# Side-chain preferences of a minibinder against a bacterial parvulin-like PPIase

A phenylalanine in a loop of the target, a bacterial parvulin-like peptidyl-prolyl isomerase (PPIase), marked the site where helices 3 and 4 of a 69-residue minibinder came to rest. All structures and binding outcomes described here were computed, and none was tested by experiment.

Target sequence: MPQAEARHILVEDETLCAELKSKIQNGEDFSEVAKTHSICPSSQQGGDLGKFGPGQMVQEFDSVVFSTDLNEVQGPIKTQFGYHLIEVTSRTD

Starting binder sequence: DDSHFDELSPAEARREMRERIRARARSRAKAELLLRTFDRTFANIEDLGEDDFRAGMRFLLELFNRALQ

The predicted pose of the binder on its target:
Amino acid sequence: MPQAEARHILVEDETLCAELKSKIQNGEDFSEVAKTHSICPSSQQGGDLGKFGPGQMVQEFDSVVFSTDLNEVQGPIKTQFGYHLIEVTSRTD
Amino acid sequence: DDSHFDELSPAEARREMRERIRARARSRAKAELLLRTFDRTFANIEDLGEDDFRAGMRFLLELFNRALQ
Repeated sequence: MPQAEARHILVEDETLCAELKSKIQNGEDFSEVAKTHSICPSSQQGGDLGKFGPGQMVQEFDSVVFSTDLNEVQGPIKTQFGYHLIEVTSRTD
Repeated sequence: DDSHFDELSPAEARREMRERIRARARSRAKAELLLRTFDRTFANIEDLGEDDFRAGMRFLLELFNRALQ
């Protein structure tokens, strides 16, 4: 059963989400950006979601988490909660 | 096992999750933060259609249960 570890940021505004992605790509620390801007409870841990398998998070996450390169920030990804940035930090097969 | 949340109304689900946060958070300060965070995120799904609400609620359960560990 595949497992992944990821961290994420959720904000309600798409423009803000895109700005935060650019800041991280330009060297800002993902964990600090999450603590400052993310509206999810994981913001307290720098956006860390821990380990999860397919289907445990929103469907939009599964397609990104199990198909993209590790340690690259993905997004903005739209869900019913707003816009997410996701970075997969590990994945098993 | 949180499968019973699929049978709760939005109001019942909100009440049960808030009670869980108060009962399990490791400090009063953390409980207050998690309650504000939950209320903000729950507001995004409380008026959605049934399928979208259920998917959203499962996501919130996963996030908050992990935050309460």

That residue, target Phe81, was accompanied by the acidic Glu12, a loop running from Ile39 to Pro41, and a hydrophobic patch around Met57. Every edit was made in the binder. Each variant was compared with the parent sequence, meaning the best design up to that point, and its edits were carried forward only where stated.

## The Phe81 loop, the Pro41 loop and Glu12

The helix 4 variant p.Leu60Phe was predicted to bind more weakly. Binder Leu60 had rested against target Phe81, whereas the variant could not be placed reliably on the target. The larger, rigid ring may have fitted poorly in a space suited to leucine.

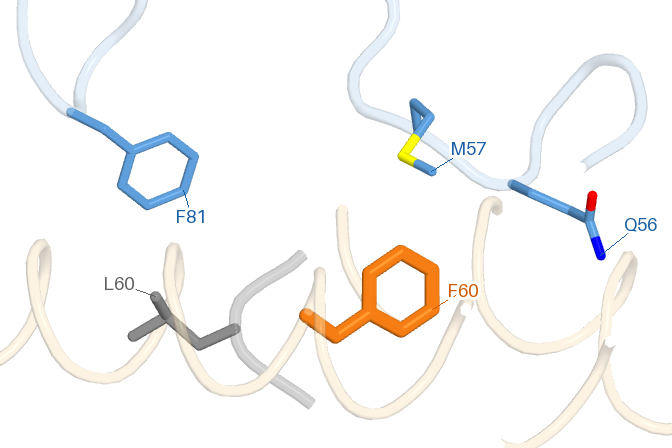
The p.Leu60Phe edit, with the old side chain in gray, the new one in orange, and target Gln56, Met57 and Phe81 in blue. Throughout, dashed lines are the polar contacts of just the one model drawn; the text follows the consensus of the predictions, so the two can differ.

In helix 3, p.Thr37Ile left predicted binding about the same. Threonine and isoleucine both lay against target Cys40 and Pro41, so exchanging a hydroxyl for extra hydrocarbon brought no new partner.

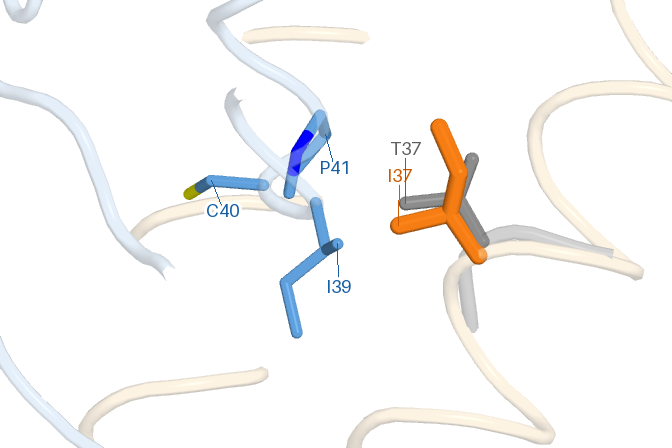
The p.Thr37Ile edit beside target Ile39, Cys40 and Pro41.

With p.Asn44His, farther along helix 3, the design was predicted to bind more tightly. The asparagine had contacted only target Phe81. Histidine kept that contact and also reached target Glu12, donating a hydrogen bond, while binder Thr41 settled against target Ile39. A polar ring plausibly suited a position between an aromatic and an acidic residue. This variant became the parent sequence.

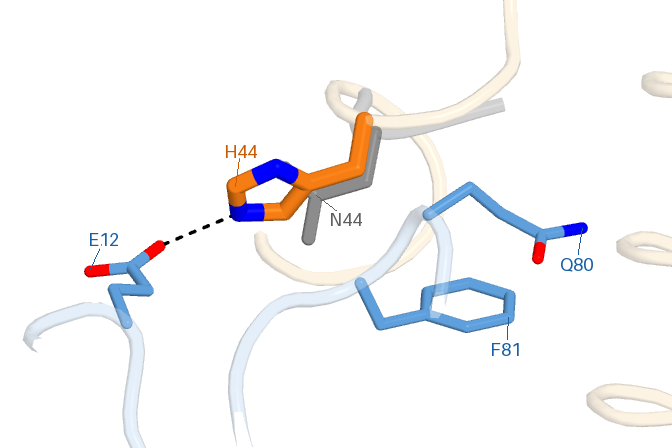
The p.Asn44His edit with target Glu12, Gln80 and Phe81.

The charge reversal p.Arg40Glu in helix 3 was predicted to weaken binding. Arginine had formed a salt bridge with target Glu12 and leaned on target Ile39. Glutamate lost the bridge and only grazed Ile39, from which binder Thr41 also parted. Repulsion between the carboxylates probably added to the cost.

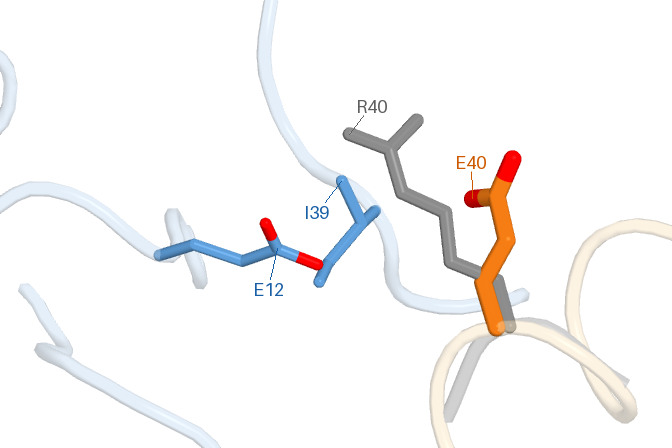
The p.Arg40Glu edit near target Glu12 and Ile39.

The p.Phe64Met variant in helix 4 was also expected to bind more weakly. Both side chains met target Pro41, so the contacts alone did not explain the result. Aromatic rings often stack well on proline, an arrangement that flexible methionine may have been unable to replace.

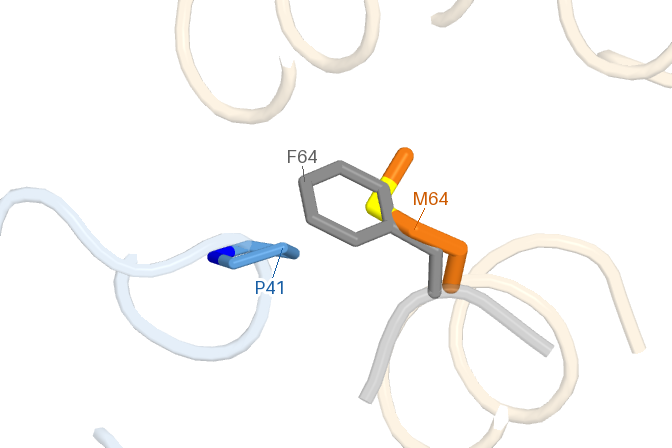
The p.Phe64Met edit next to target Pro41.

## The hydrophobic center and its margins

Weaker binding was predicted for p.Phe59Leu, in helix 4. Phenylalanine had touched target Val58, Phe61, Phe81 and His84. Leucine retained the hydrophobic partners but fell short of His84, and binder Thr41 left target Ile39. The smaller side chain presumably filled this pocket less completely.

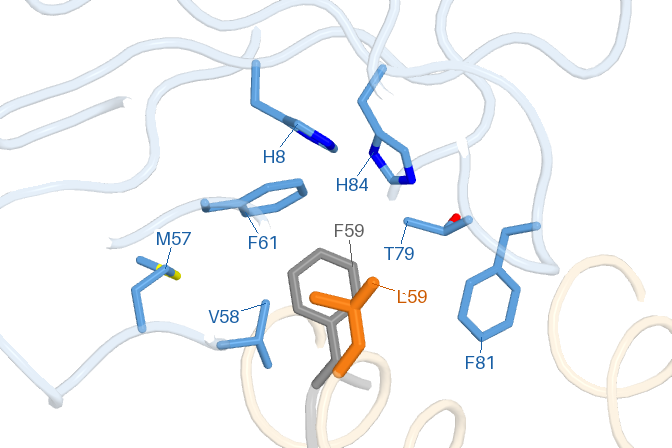
The p.Phe59Leu edit among target Met57, Val58, Phe61, Phe81 and His84.

The p.His44Lys variant was predicted to bind about as tightly as the parent sequence. Lysine stayed against target Glu12 and Phe81, replacing the hydrogen bond to Glu12 with a salt bridge, while binder Thr41 lost contact with target Ile39. Its hydrocarbon stem and charged tip apparently did much the same work as histidine, which was retained.

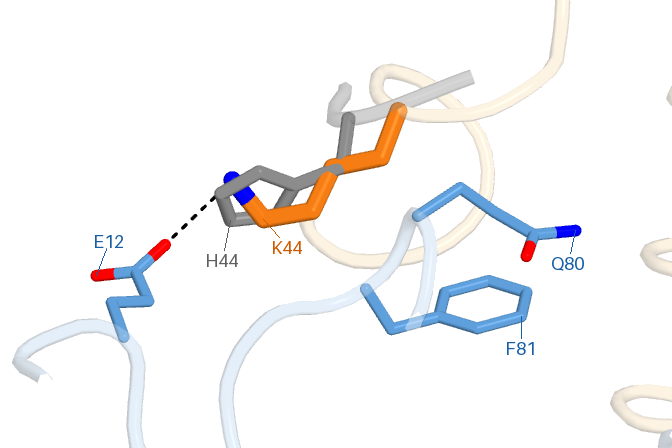
The p.His44Lys edit with target Glu12, Gln80 and Phe81.

Combining p.Lys30Gly in helix 3 with p.Leu60Asp and p.Leu63His in helix 4 gave a design predicted to bind far more weakly. Binder Lys30 had only brushed target Gln45, but Leu60 and Leu63 had covered target Phe81 and Pro41, respectively. No dependable bound arrangement emerged. Polar groups on the hydrophobic face were a likely cause, although no edit was isolated.

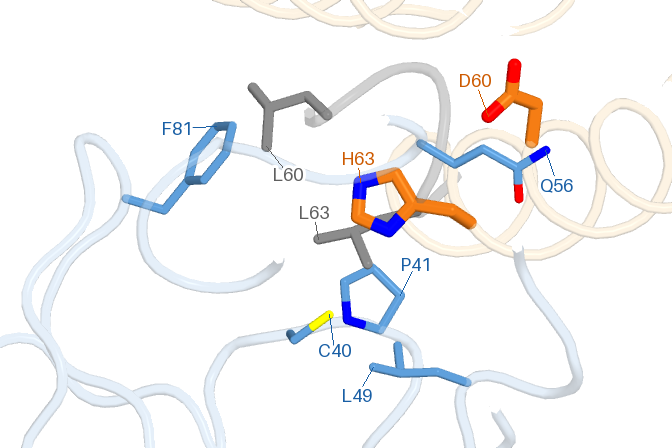
The p.Leu63His and p.Leu60Asp edits with target Cys40, Pro41, Leu49, Gln56 and Phe81.

Together, p.Thr37Leu, p.His44Leu and p.Phe64Tyr made no appreciable difference to predicted binding. Binder Leu37 touched target Ile39 in place of Cys40 and Pro41, and binder Leu44 remained against target Glu12 and Phe81 without the hydrogen bond. Binder Tyr64 kept a ring on target Pro41, and binder Ile45 gained contact with target Gln80. Gains and losses may have cancelled, or the hydrogen bond may have mattered less than packing.

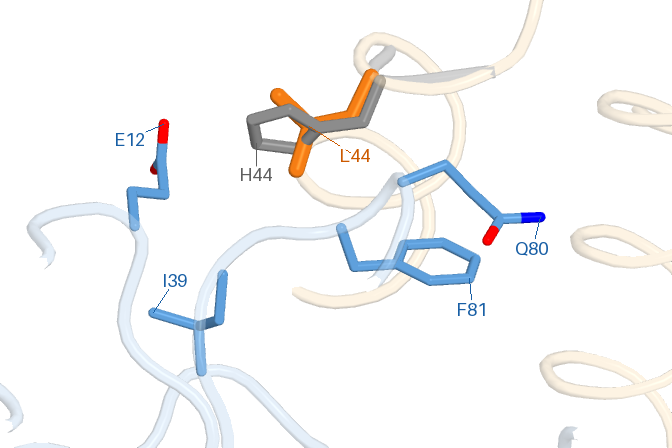
The p.His44Leu edit beside target Glu12, Ile39, Gln80 and Phe81.

When p.Glu62Asp shortened a helix 4 side chain, the design was predicted to bind more weakly. Glutamate had lain along target Gln56 and Met57, which aspartate scarcely reached. Because the charge was unchanged, the loss of length was the probable explanation.

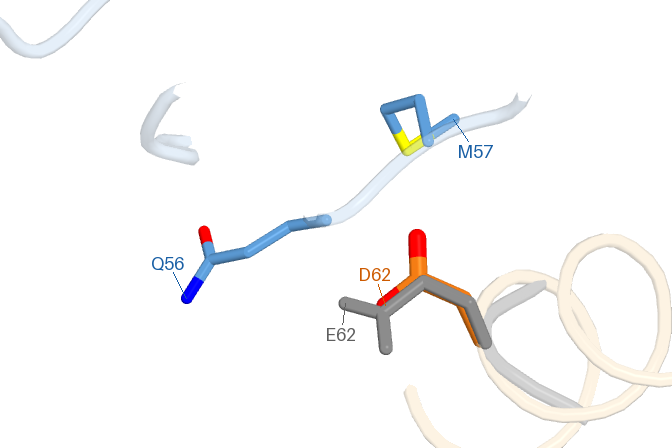
The p.Glu62Asp edit near target Gln56 and Met57.

## The paired faces of helices 3 and 4

A variant carrying p.Leu33His and p.Ile45Gly in helix 3 and p.Gly56Asn in helix 4 was predicted to bind much more weakly. Binder Leu33 had met target Gln44, binder Ile45 had met target Phe81, and binder Gly56 had skimmed target Gln80 and Phe81. The variant's position on the target was uncertain. Lost hydrophobic bulk or crowding where glycine had left room could have contributed, but the effects could not be separated.

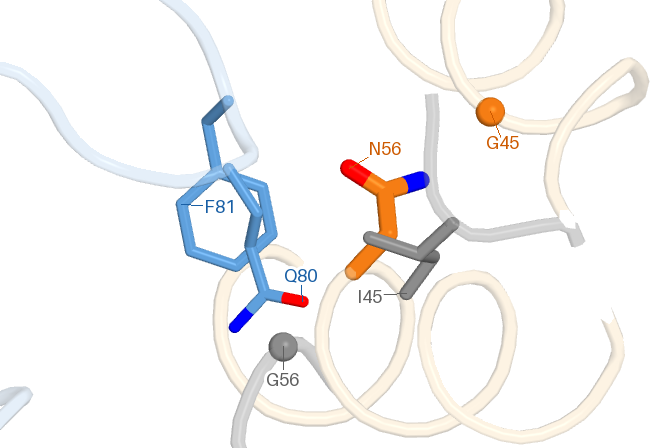
The p.Gly56Asn and p.Ile45Gly edits with target Gln80 and Phe81.

Predicted binding also fell sharply with p.Asp52Asn, p.Leu63Lys and p.Phe64Ile, all in helix 4. Binder Asp52 had made only glancing contact with target Gln80, while binder Leu63 and Phe64 had both pressed on target Pro41. No reliable complex was obtained. Introducing a charge and removing a ring beside the same proline may have undermined that nonpolar contact.

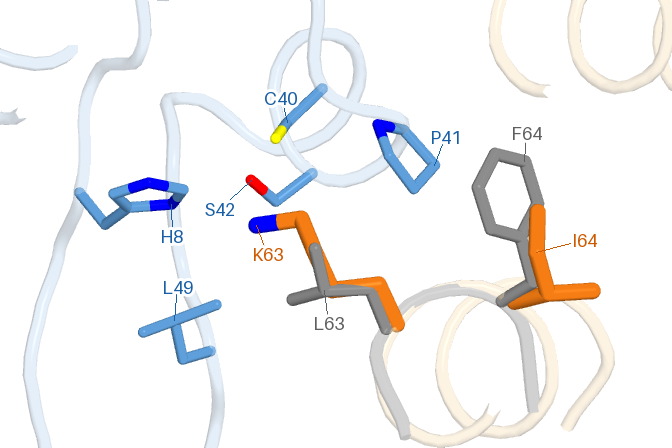
The p.Leu63Lys and p.Phe64Ile edits, overlaid on the pose of the parent sequence, with target His8, Cys40, Pro41, Ser42 and Leu49.

The p.Thr37Ile edit, now in the presence of binder His44, again left predicted affinity essentially unchanged. Isoleucine kept the contacts with target Cys40 and Pro41. Binder Thr41 separated from target Ile39 without evident penalty, suggesting that this contact was a minor one.

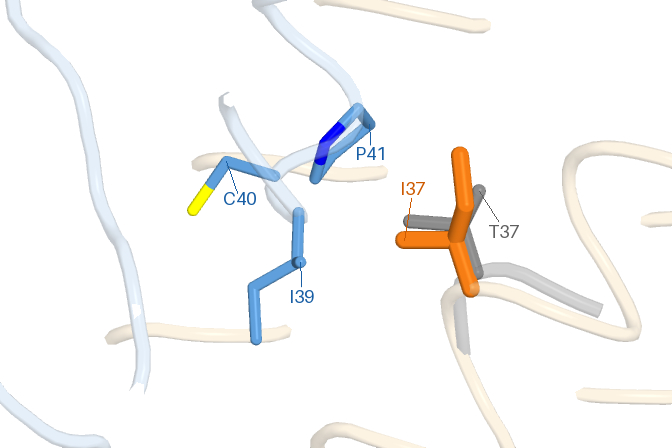
The p.Thr37Ile edit alongside target Ile39, Cys40 and Pro41.

The p.His44Tyr variant was predicted to bind more weakly. Tyrosine preserved both the hydrogen bond to target Glu12 and the packing against Glu12 and Phe81, so its own contacts offered no explanation. Elsewhere, binder Leu34 and Thr41 lost touch with target Pro41 and Ile39, respectively, perhaps because the larger ring displaced helix 3.

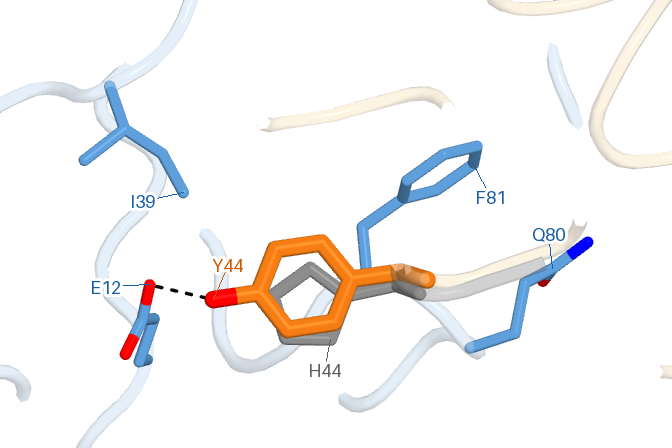
The p.His44Tyr edit with target Glu12, Ile39, Gln80 and Phe81.

With p.Gly56Ser, p.Leu60Lys and p.Phe64Trp together in helix 4, the design was expected to bind far more weakly. Binder Gly56 had sat at the fringe of target Gln80 and Phe81, with binder Leu60 on Phe81 and binder Phe64 on target Pro41. The variant had no well-defined binding mode. A charge at binder position 60 was one plausible cause, and added bulk at the other positions was another.

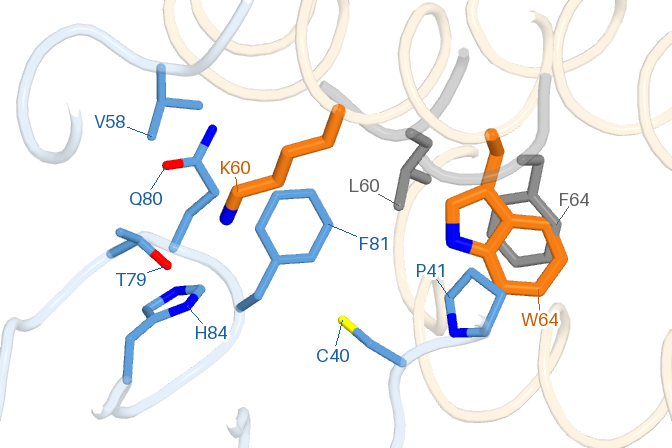
The p.Leu60Lys and p.Phe64Trp edits, overlaid on the pose of the parent sequence, with target Cys40, Pro41, Val58, Gln80, Phe81 and His84.

## The Leu49 strand and the Met57 patch

The helix 4 variant p.Glu62Tyr was predicted to bind far more tightly. Where glutamate had simply rested on target Gln56 and Met57, tyrosine lay against target Phe52 and Met57 and hydrogen-bonded to the backbone of target Leu49 and Lys51. The ring probably suited the hydrophobic surface while holding its hydroxyl at the strand edge.

Neighboring contacts shifted as well. Binder Arg66 exchanged a hydrogen bond to the backbone of target Lys51 for one to that of Asp48, and left target Met57. Binder Ile45 and Leu63 picked up target Gln80 and Cys40, respectively, while binder Leu34 eased away from target Pro41. The edit was carried forward.

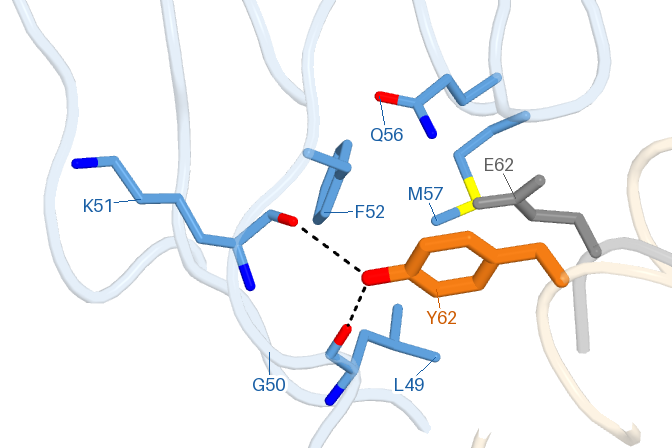
The p.Glu62Tyr edit with target Leu49, Gly50, Lys51, Phe52, Gln56 and Met57.

Repeated in this new parent sequence, p.Phe59Leu once more weakened predicted binding. Leucine held on to target Met57, Val58 and Phe81 but again missed His84, and a new contact between binder Tyr62 and target Leu49 did not compensate. The agreement between backgrounds suggested that the pocket preferred a flat ring to a branched aliphatic group.

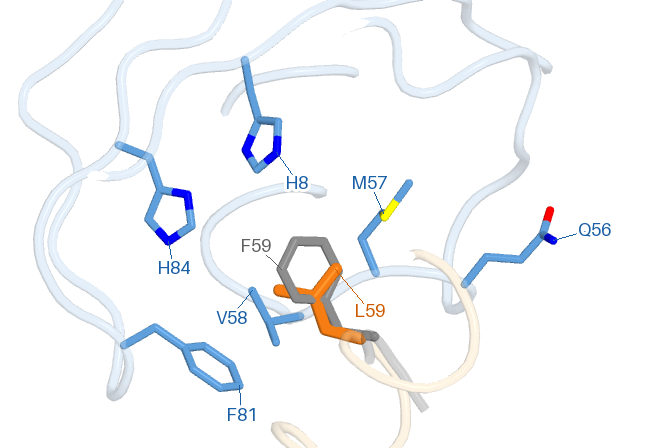
The p.Phe59Leu edit among target His8, Gln56, Met57, Val58, Phe81 and His84.

## Cys40, Pro41 and the Val58 pocket

Tighter binding was predicted for p.Thr37Met in helix 3. Methionine contacted target Cys40 and Pro41, as threonine had, and binder Ala67 now also met Pro41. Since isoleucine had brought no benefit, hydrophobicity alone seemed insufficient, and a longer, unbranched chain may have followed the loop surface more closely. Met37 joined the parent sequence.

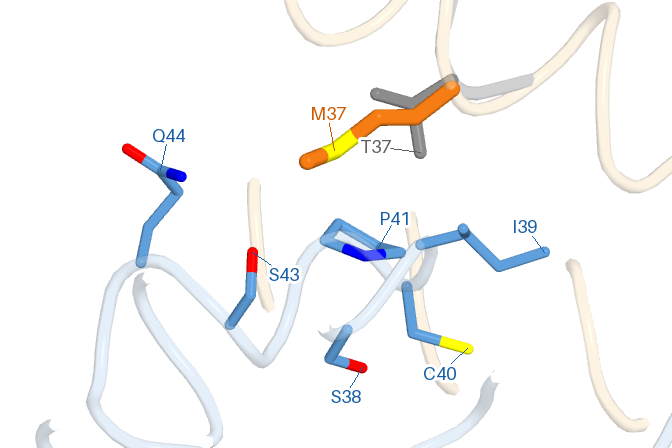
The p.Thr37Met edit beside target Ser38, Ile39, Cys40, Pro41, Ser43 and Gln44.

The variant combining p.Leu34Gly in helix 3 with p.Phe59His and p.Leu63Val in helix 4 was predicted to bind more tightly. Binder Leu34 had been only marginally in touch with target Pro41, and glycine made no persistent contact. Binder His59 kept a ring against target Met57, Val58, Phe61 and Phe81, losing His84 but adding a hydrogen bond to the Val58 backbone. Binder Val63 preserved the contacts with target Cys40 and Pro41.

Binder Met37, Arg40 and His44 gained packing against target Ile39, Glu12 and Gln80, respectively. Binder His44 no longer lay against target Glu12, although their hydrogen bond remained, and binder Asp52 lost a backbone hydrogen bond with target Gln80. Pairing a backbone polar group within the pocket may have helped, but no single edit could be credited. All three were kept.

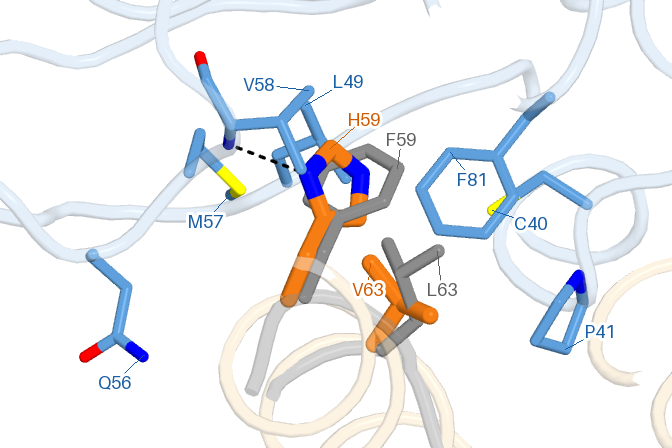
The p.Phe59His and p.Leu63Val edits with target Cys40, Pro41, Met57, Val58 and Phe81.

## The assembled interface

This last variant ranked best overall and was predicted to bind far more tightly than the starting design, with a confidently modelled interface. It carried p.Leu34Gly, p.Thr37Met, p.Asn44His, p.Phe59His, p.Glu62Tyr and p.Leu63Val.

Final binder sequence: DDSHFDELSPAEARREMRERIRARARSRAKAELGLRMFDRTFAHIEDLGEDDFRAGMRHLLYVFNRALQ

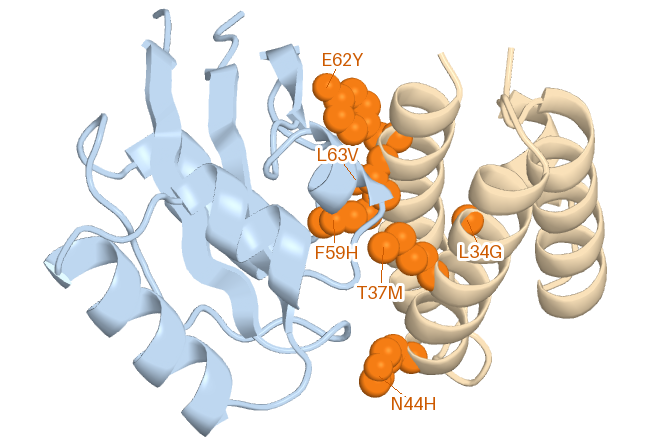
The whole final complex, with the target in pale blue, the binder in pale orange, and side chains that differ from the start as orange spheres.

On binder helix 4, the predictions most clearly favored tyrosine at position 62, where it covered target Phe52 and Met57 and bonded to the strand backbone. They favored a ring at binder position 59, either phenylalanine or histidine, the latter tested only in combination. Target Phe81 was best served by binder Leu60, and target Pro41 by an aliphatic residue at binder position 63 and an aromatic one at 64. Binder Arg66 engaged target Asp48 and Leu49 but was never varied.

On helix 3, the predictions favored methionine at position 37 against the target's Pro41 loop and arginine at 40 opposite target Glu12. At binder position 44, histidine or lysine spanned target Glu12 and Phe81.

The predictions disfavored an acid at binder position 40, tyrosine at 44, leucine at 59, phenylalanine at 60, aspartate at 62 and methionine at 64. Above all, they argued against combinations that put charged or polar residues at binder positions 60 or 63, or that stripped Ile45 while enlarging Gly56, on the face that met target Pro41 and Phe81.